Mutations in a minibinder designed against the KH-like domain of Der

The target was the KH-like domain of the GTPase Der from Nitrobacter winogradskyi.

Target sequence: RRVATALLNRWFQQAVAASPPPAVSGRRLKLNYATQTKARPPSFVVFCSRADAVPESYLRYLVNSLRETFDLAGTPIRITLREKA

Starting binder sequence: EFKYLKKYKKKFLKFVKLGIKEYEKTGEADTIDGKALILIYAYYNLMMDEKDNLSKKEQKEMEKEMMSFMMKIEKLEENPEKFEKFYEKLIS

Modelled complex:
């Protein structure tokens, strides 16, 4: 159940473009890349500019879109946000 | 292959060492999945740290290299022996 990196990031860019995360203080949050870290359960890391500023509802949007796009219905999905160190 | 990684290899390795320290606490530093994430996150940190020192053209080139690096790691993970050899050579 590993999603190909090229397909994952094509989906990711399209999902963000279709519904950008809310701006914080007049600046948009940058969600840079997605990578799959585990196949079972499907676990993903999203690299971003400010992890603490991403709303829970936006994470739910991403999970739902990912599950629908890659036919992962009924599968627990983990998304973890990571900023630069 | 991987022009920017080679150019900034010392800084990349510093980020790899930070990732290894983080994952040693959980035992994940020895797993294929943990090593792959360590490398990918190290490159991401390198790119973000060098961003302001690069022209816009160079930033785009490095972004493409990041994607290529992630895809190479994905391919290598299909064969753990090849992945381990790549990992050891890269961090040596």

All structures and effects were predicted by computation, with no laboratory measurement.

Round 1. With Y8N+E22K+L37Y+Y41E made in the binder, predicted binding was comparable to that of the starting design. On helix 2, Y37 extended the leucine's contacts with target T37 and V45 to target T35 and F47. E41 still touched target F47 but lost the tyrosine's contacts with target R82 and E83, while E22K, on helix 1, turned a salt bridge to target R82 into a like-charge pairing. Gains and losses may have cancelled, and the starting design remained the running best.

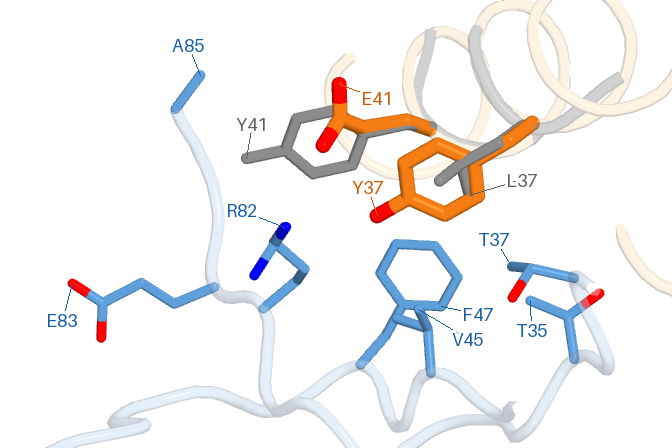
L37Y+Y41E near target T35, T37, V45, F47 and R82, with old side chains gray, new ones orange and target residues blue. These views use one predicted model apiece and draw its polar contacts as dashes; a bond that most other predictions lack is treated as absent in the text.

Round 2. The Y41Q+Y44L+N45F change seemed to hurt predicted binding severely. These helix 2 positions had hydrogen-bonded to the target backbone at E83, C48 and A85, respectively, and Y44 had also lain against target N32, F47 and K84. The mutant could not be placed reliably, possibly because leucine and phenylalanine side chains cannot supply such bonds.

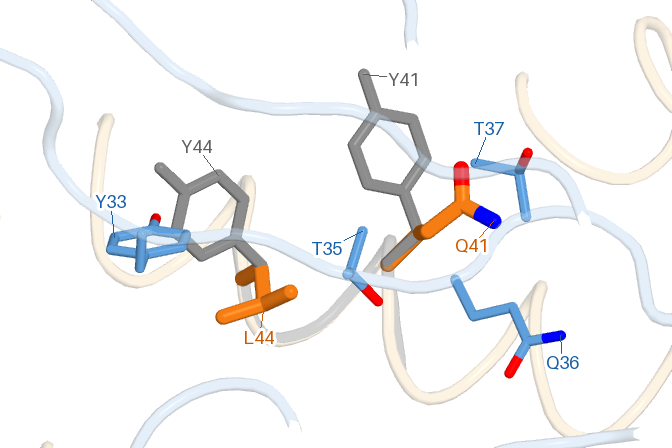
Y44L+Y41Q on superposed binders, with target Y33, T35, Q36 and T37.

Round 3. Carrying Y41M+M70R+E74D, the binder was greatly impaired in predicted binding relative to the running best. The mutations removed the ring beside target F47 and R82 and, on helix 3, charged a hydrophobic contact with target Y33 and shortened the acid bonded to target T5. No dependable complex emerged to show which mattered.

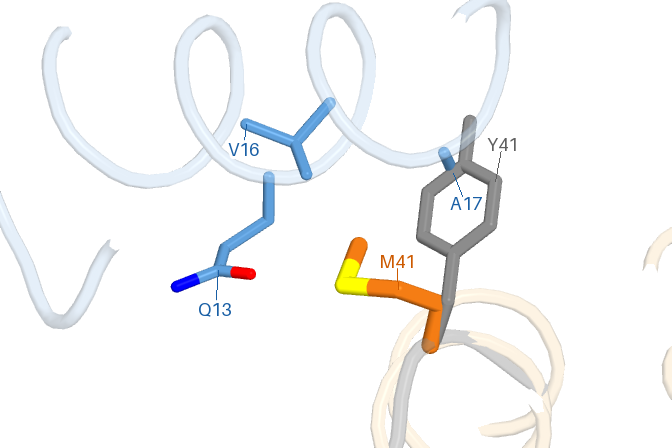
Y41M on superposed binders, with target Q13, V16 and A17.

Round 4. With L37V+Y44I+M67Y, the modelled association deteriorated sharply. L37 had covered target T37 and V45, and M67, on helix 3, target N9 and Y33. The new arrangement was uncertain, but smaller, β-branched residues at 37 and 44 plausibly filled the interface less well and suited helix 2 poorly.

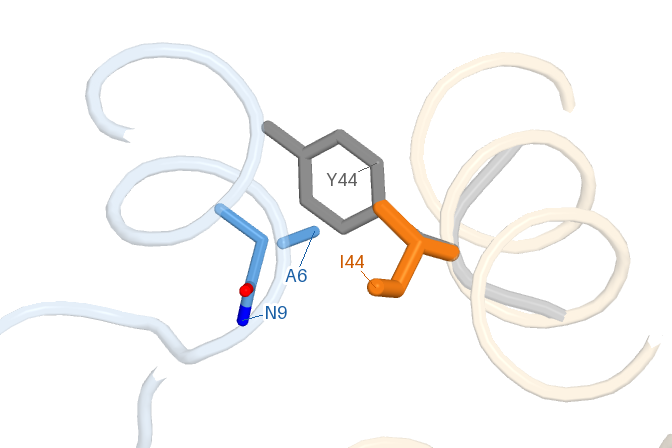
Y44I on superposed binders, with target A6 and N9.

Round 5. Once L37F+Y41E+L90M was introduced, binding was expected to be better. F37 spread across target strand residues T35, T37, V45 and F47, a largely nonpolar surface suited to a broad ring. E41 gave up the hydrogen bond to target E83 but kept touching target F47 and formed a salt bridge with target R82. M90, on helix 4, made no lasting contact. Unlike in round 1, E22 was retained, so two acids faced the arginine, which may have helped. This design became the running best.

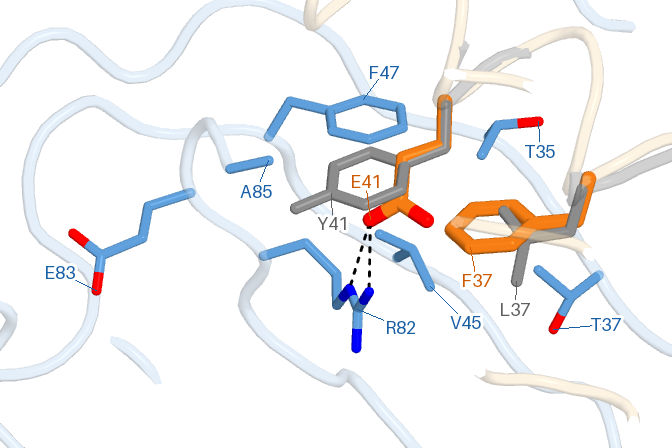
L37F+Y41E near target T35, T37, V45, F47 and R82.

Round 6. The L18K+E28F+D33E change appeared to weaken modelled binding. Replacing loop residue E28 removed a salt bridge to target K38. On helix 2, D33 had paired with target R2, whereas the longer E33 only grazed target R2 and T37. Position 18 lay off the interface, so the lost charge pairs were the likelier cause.

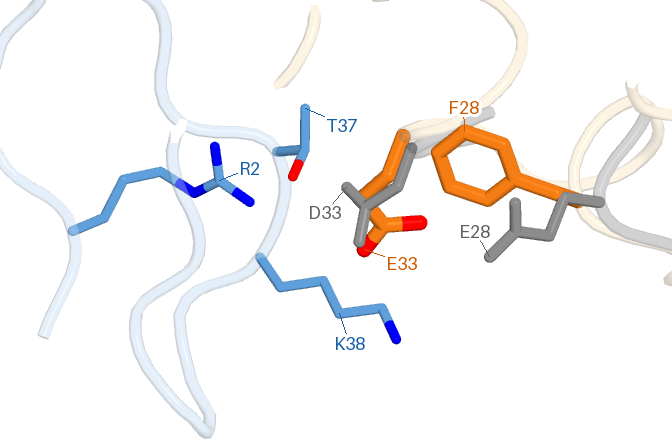
D33E+E28F near target R2, T37 and K38.

Round 7. Bearing M66F+E74D+M90L, the binder was essentially unchanged in predicted binding. On helix 3, F66 took over the methionine's contact with target Y33, and D74 kept the hydrogen bonds to target T5 while losing touch with target A4. Elsewhere, E77 gained a salt bridge to target R2 and M70 left target Y33. These mutations were not retained.

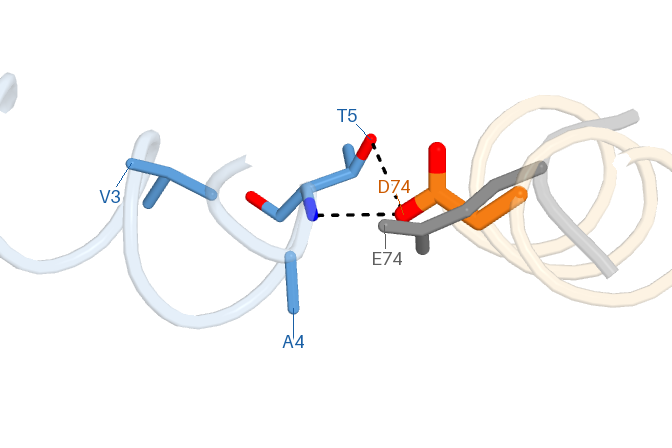
E74D near target V3, A4 and T5.

Round 8. With E1D+M71I+E77Q+E88K, the computed association improved slightly. I71, on helix 3, rested against target T5 as the methionine had, position 77 still only brushed target R2, and positions 1 and 88 had no stable target partner. N45 gained contact with target K84, but the contacts offered no clear explanation. All four mutations were carried forward.

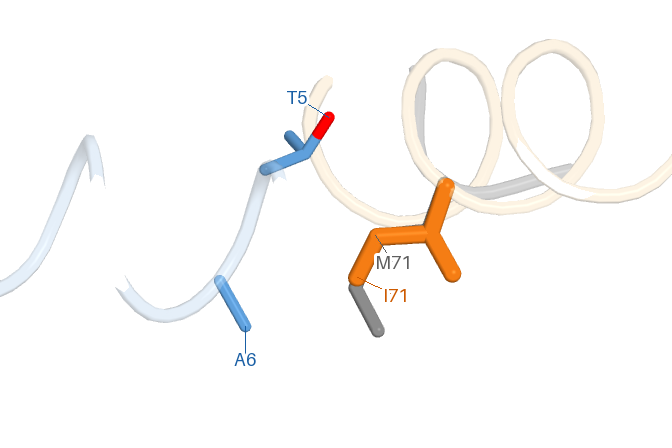
M71I near target T5 and A6.

Round 9. When N45D+E63W+M66V was made, binding was predicted to be far poorer. N45 had touched target K84 and A85, donating a likely side-chain hydrogen bond to the latter's backbone that aspartate could not supply. On helix 3, E63 had made a backbone hydrogen bond to target Y33, and M66 had leaned on the same residue. A short valine and bulky tryptophan may have fitted poorly there, although no trustworthy placement was obtained.

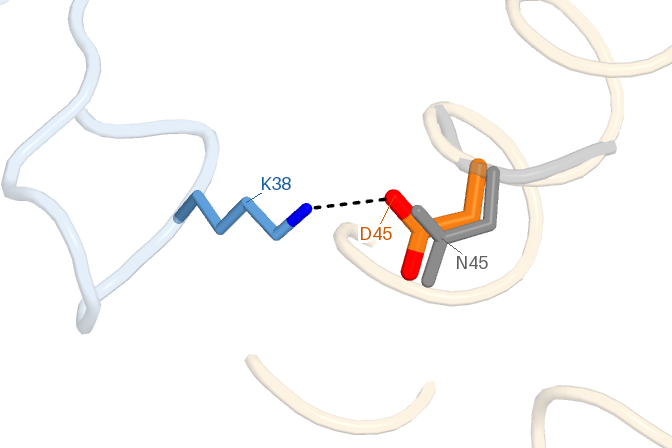
N45D on superposed binders, with target K38.

Round 10. The L13K+V16A+M62F change seemed to help predicted binding. Positions 13 and 16 on helix 1 and 62 on helix 3 had no persistent target contact before or after, and F15 lost its contact with target A85. The contacts therefore did not explain the gain, which might reflect altered packing among the binder's own helices. This design became the running best.

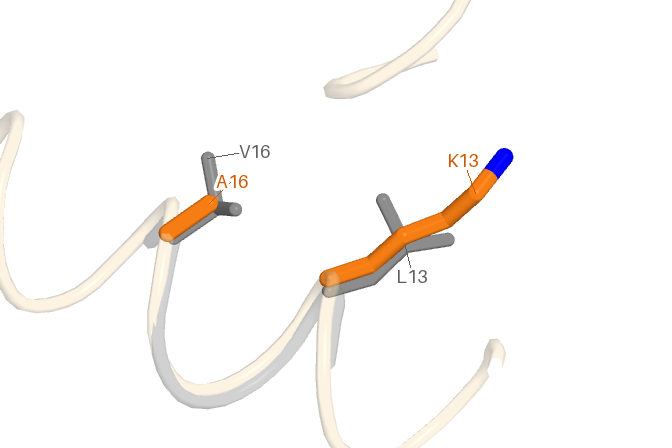
L13K+V16A, with no target residue near enough to be drawn.

Round 11. Carrying I40V+E63M+M66V, the binder was predicted to be heavily impaired relative to the running best. I40, on helix 2, had met target F47, while E63 and M66 had engaged target Y33. The valines may have been too short for these aromatic rings, but the mutant's position was too uncertain to tell.

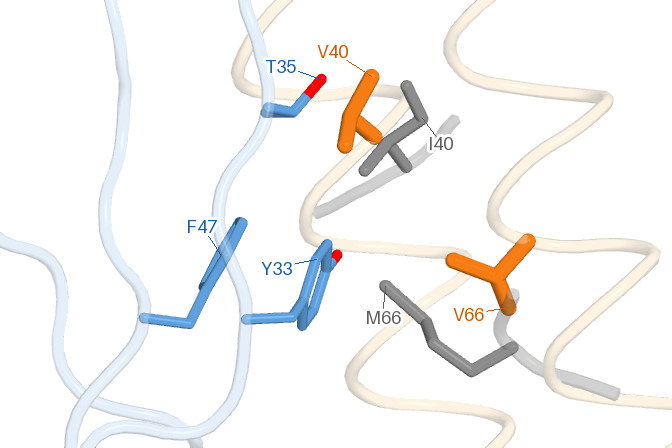
I40V+M66V with target Y33, T35 and F47.

Round 12. With Y8H+Y43F+E74D, the modelled association seemed to hold. Positions 8 and 43 had no regular target contact in either form, and D74 again preserved the hydrogen bonds to the side chain and backbone of target T5. Either carboxylate could apparently serve there. The running best stayed as it was.

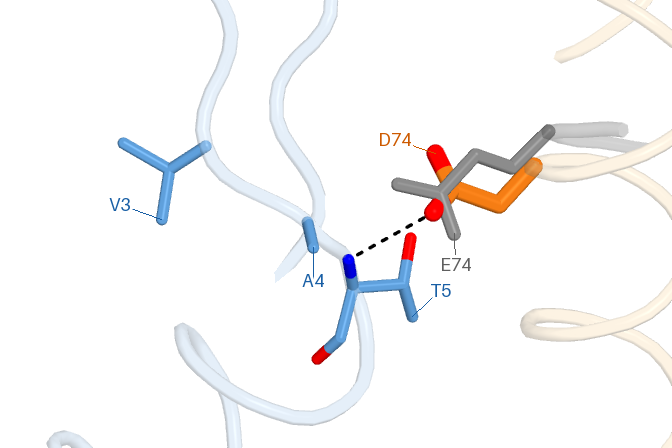
E74D beside target V3, A4 and T5.

Round 13. Once D33Q+Y44F+E63D+M70E was made, binding was expected to be much poorer. Q33 lacked the charge that had paired with target R2, F44 lacked the hydroxyl presumably bonded to target N32 and C48, and E70 put an acid where methionine had covered target Y33. Any of these could have contributed, and no well-defined complex was predicted.

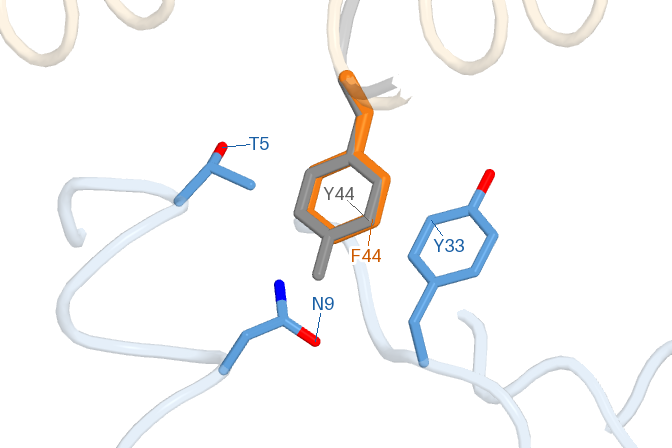
Y44F on superposed binders, with target T5, N9 and Y33.

Round 14. The I40W+Y44M+D49Y+E74I change appeared to hurt computed binding badly. It removed the Y44 ring and hydroxyl, the salt bridge from helix 2 residue D49 to target K84, and the carboxylate bonded to target T5. Tryptophan may also have crowded target F47, although the new contacts could not be established.

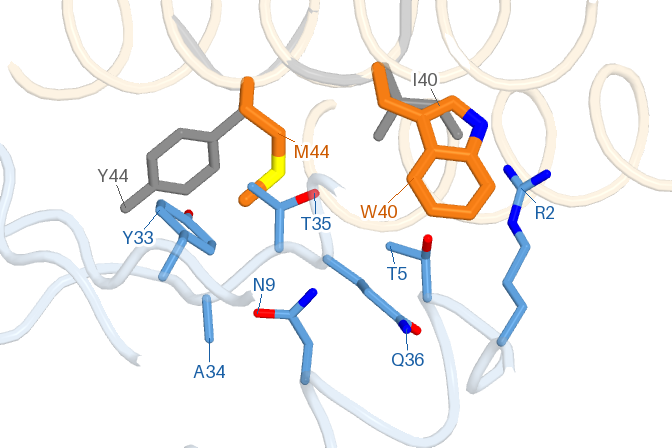
Y44M+I40W on superposed binders, with target residues including T5, N9, Y33 and T35.

Round 15. Bearing I20M+E41Y+I71E+E74D, the binder was strongly impaired in predicted binding. Y41 only skimmed target F47, R82 and A85, forfeiting the salt bridge, and I40 slipped off target F47. E71 lost the isoleucine's contact with target T5 and scarcely reached target A6, while D74 stayed bonded to target T5. Because Y41 and D74 had been tolerated before and position 20 lay outside the interface, the charge at 71 was the leading suspect.

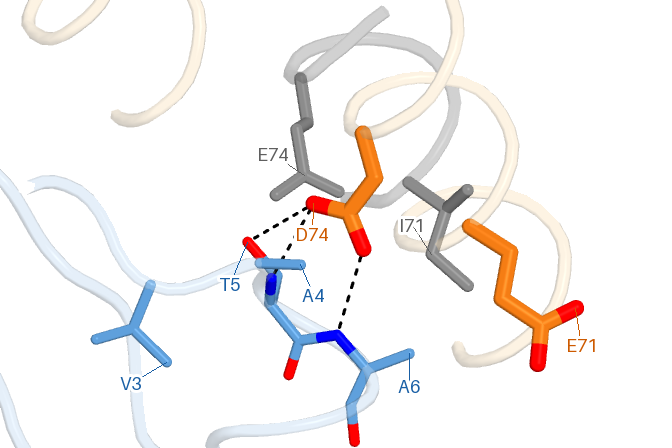
E74D+I71E near target V3, A4, T5 and A6.

Round 16. With E41Y+E74D+Q77M, the predicted association held about level. Y41 traded the salt bridge for contact with target R82 and a hydrogen bond to the backbone of target E83, while still covering target F47. D74 remained bonded to target T5, and M77 hardly met target R2. The mutations were not kept, but the result strengthened the case against I71E in round 15.

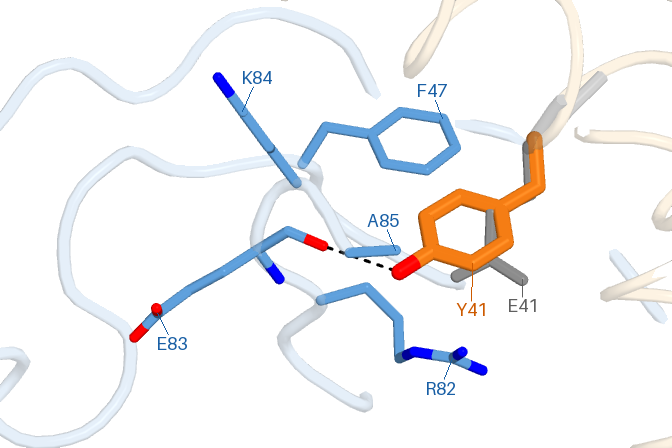
E41Y near target F47, R82, E83, K84 and A85.

Round 17. When F37Y+E41D+Y44R+E63L was introduced, binding was predicted to be far poorer. The binder docked differently: Y37 and D41 moved from the target's strands to its helix around T5, R44 met target V3 and Q36, and L63 met target T37. Y37 had fitted the original site in round 1, so the loss of Y44 was a more plausible trigger, though it was not isolated.

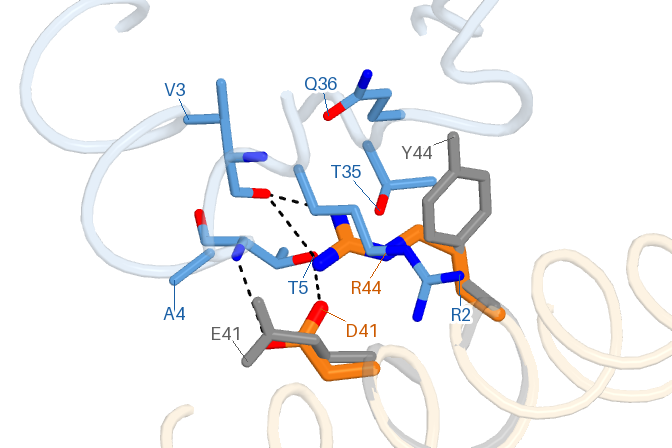
Y44R+E41D on superposed binders, with target residues including V3, T5 and Q36.

The best design overall came from round 10 and combined the mutations of rounds 5, 8 and 10: E1D+L13K+V16A+L37F+Y41E+M62F+M71I+E77Q+E88K+L90M. Its interface was modelled with confidence, and its predicted binding was far better than that of the starting design.

Final binder sequence: DFKYLKKYKKKFKKFAKLGIKEYEKTGEADTIDGKAFILIEAYYNLMMDEKDNLSKKEQKEFEKEMMSFMIKIEKLQENPEKFEKFYKKMIS

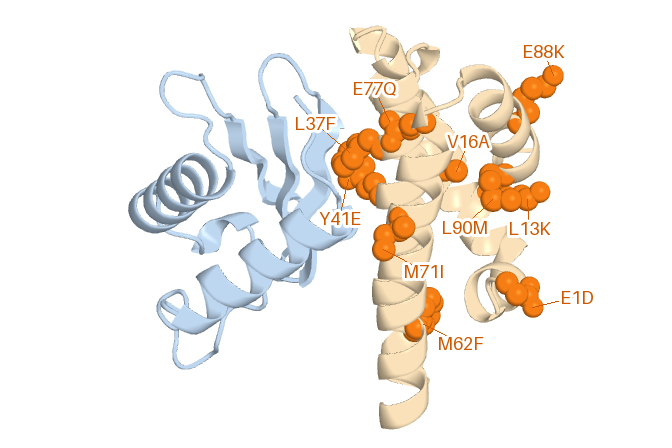
The final complex, with the target pale blue, the binder pale orange and side chains differing from the start as orange spheres.

The predictions favored an interface carried by binder helices 2 and 3, although every mutation was tested in combination and individual roles remain inferences. On helix 2, they favored phenylalanine at 37 and isoleucine at 40 over the strands around target F47, and either glutamate or tyrosine at 41 beside target R82. Tyrosine at 44 supplied both packing and hydrogen bonds to target N32 and C48, and asparagine at 45 bonded to the backbone of target A85. On helix 3, they favored large hydrophobic residues at 66, 67 and 70 around target Y33, with isoleucine or methionine at 71 and either acid at 74 against target T5. Acids at binder positions 22, 33 and 49 complemented target R82, R2 and K84.

The predictions disfavored combinations that replaced Y44 or E63, shortened position 37, 40 or 66 to valine, put a charge at 70 or 71, or broke the salt bridges to target R2 and K38 together. Positions away from the interface were also worth varying, since they yielded a predicted gain without contacting the target.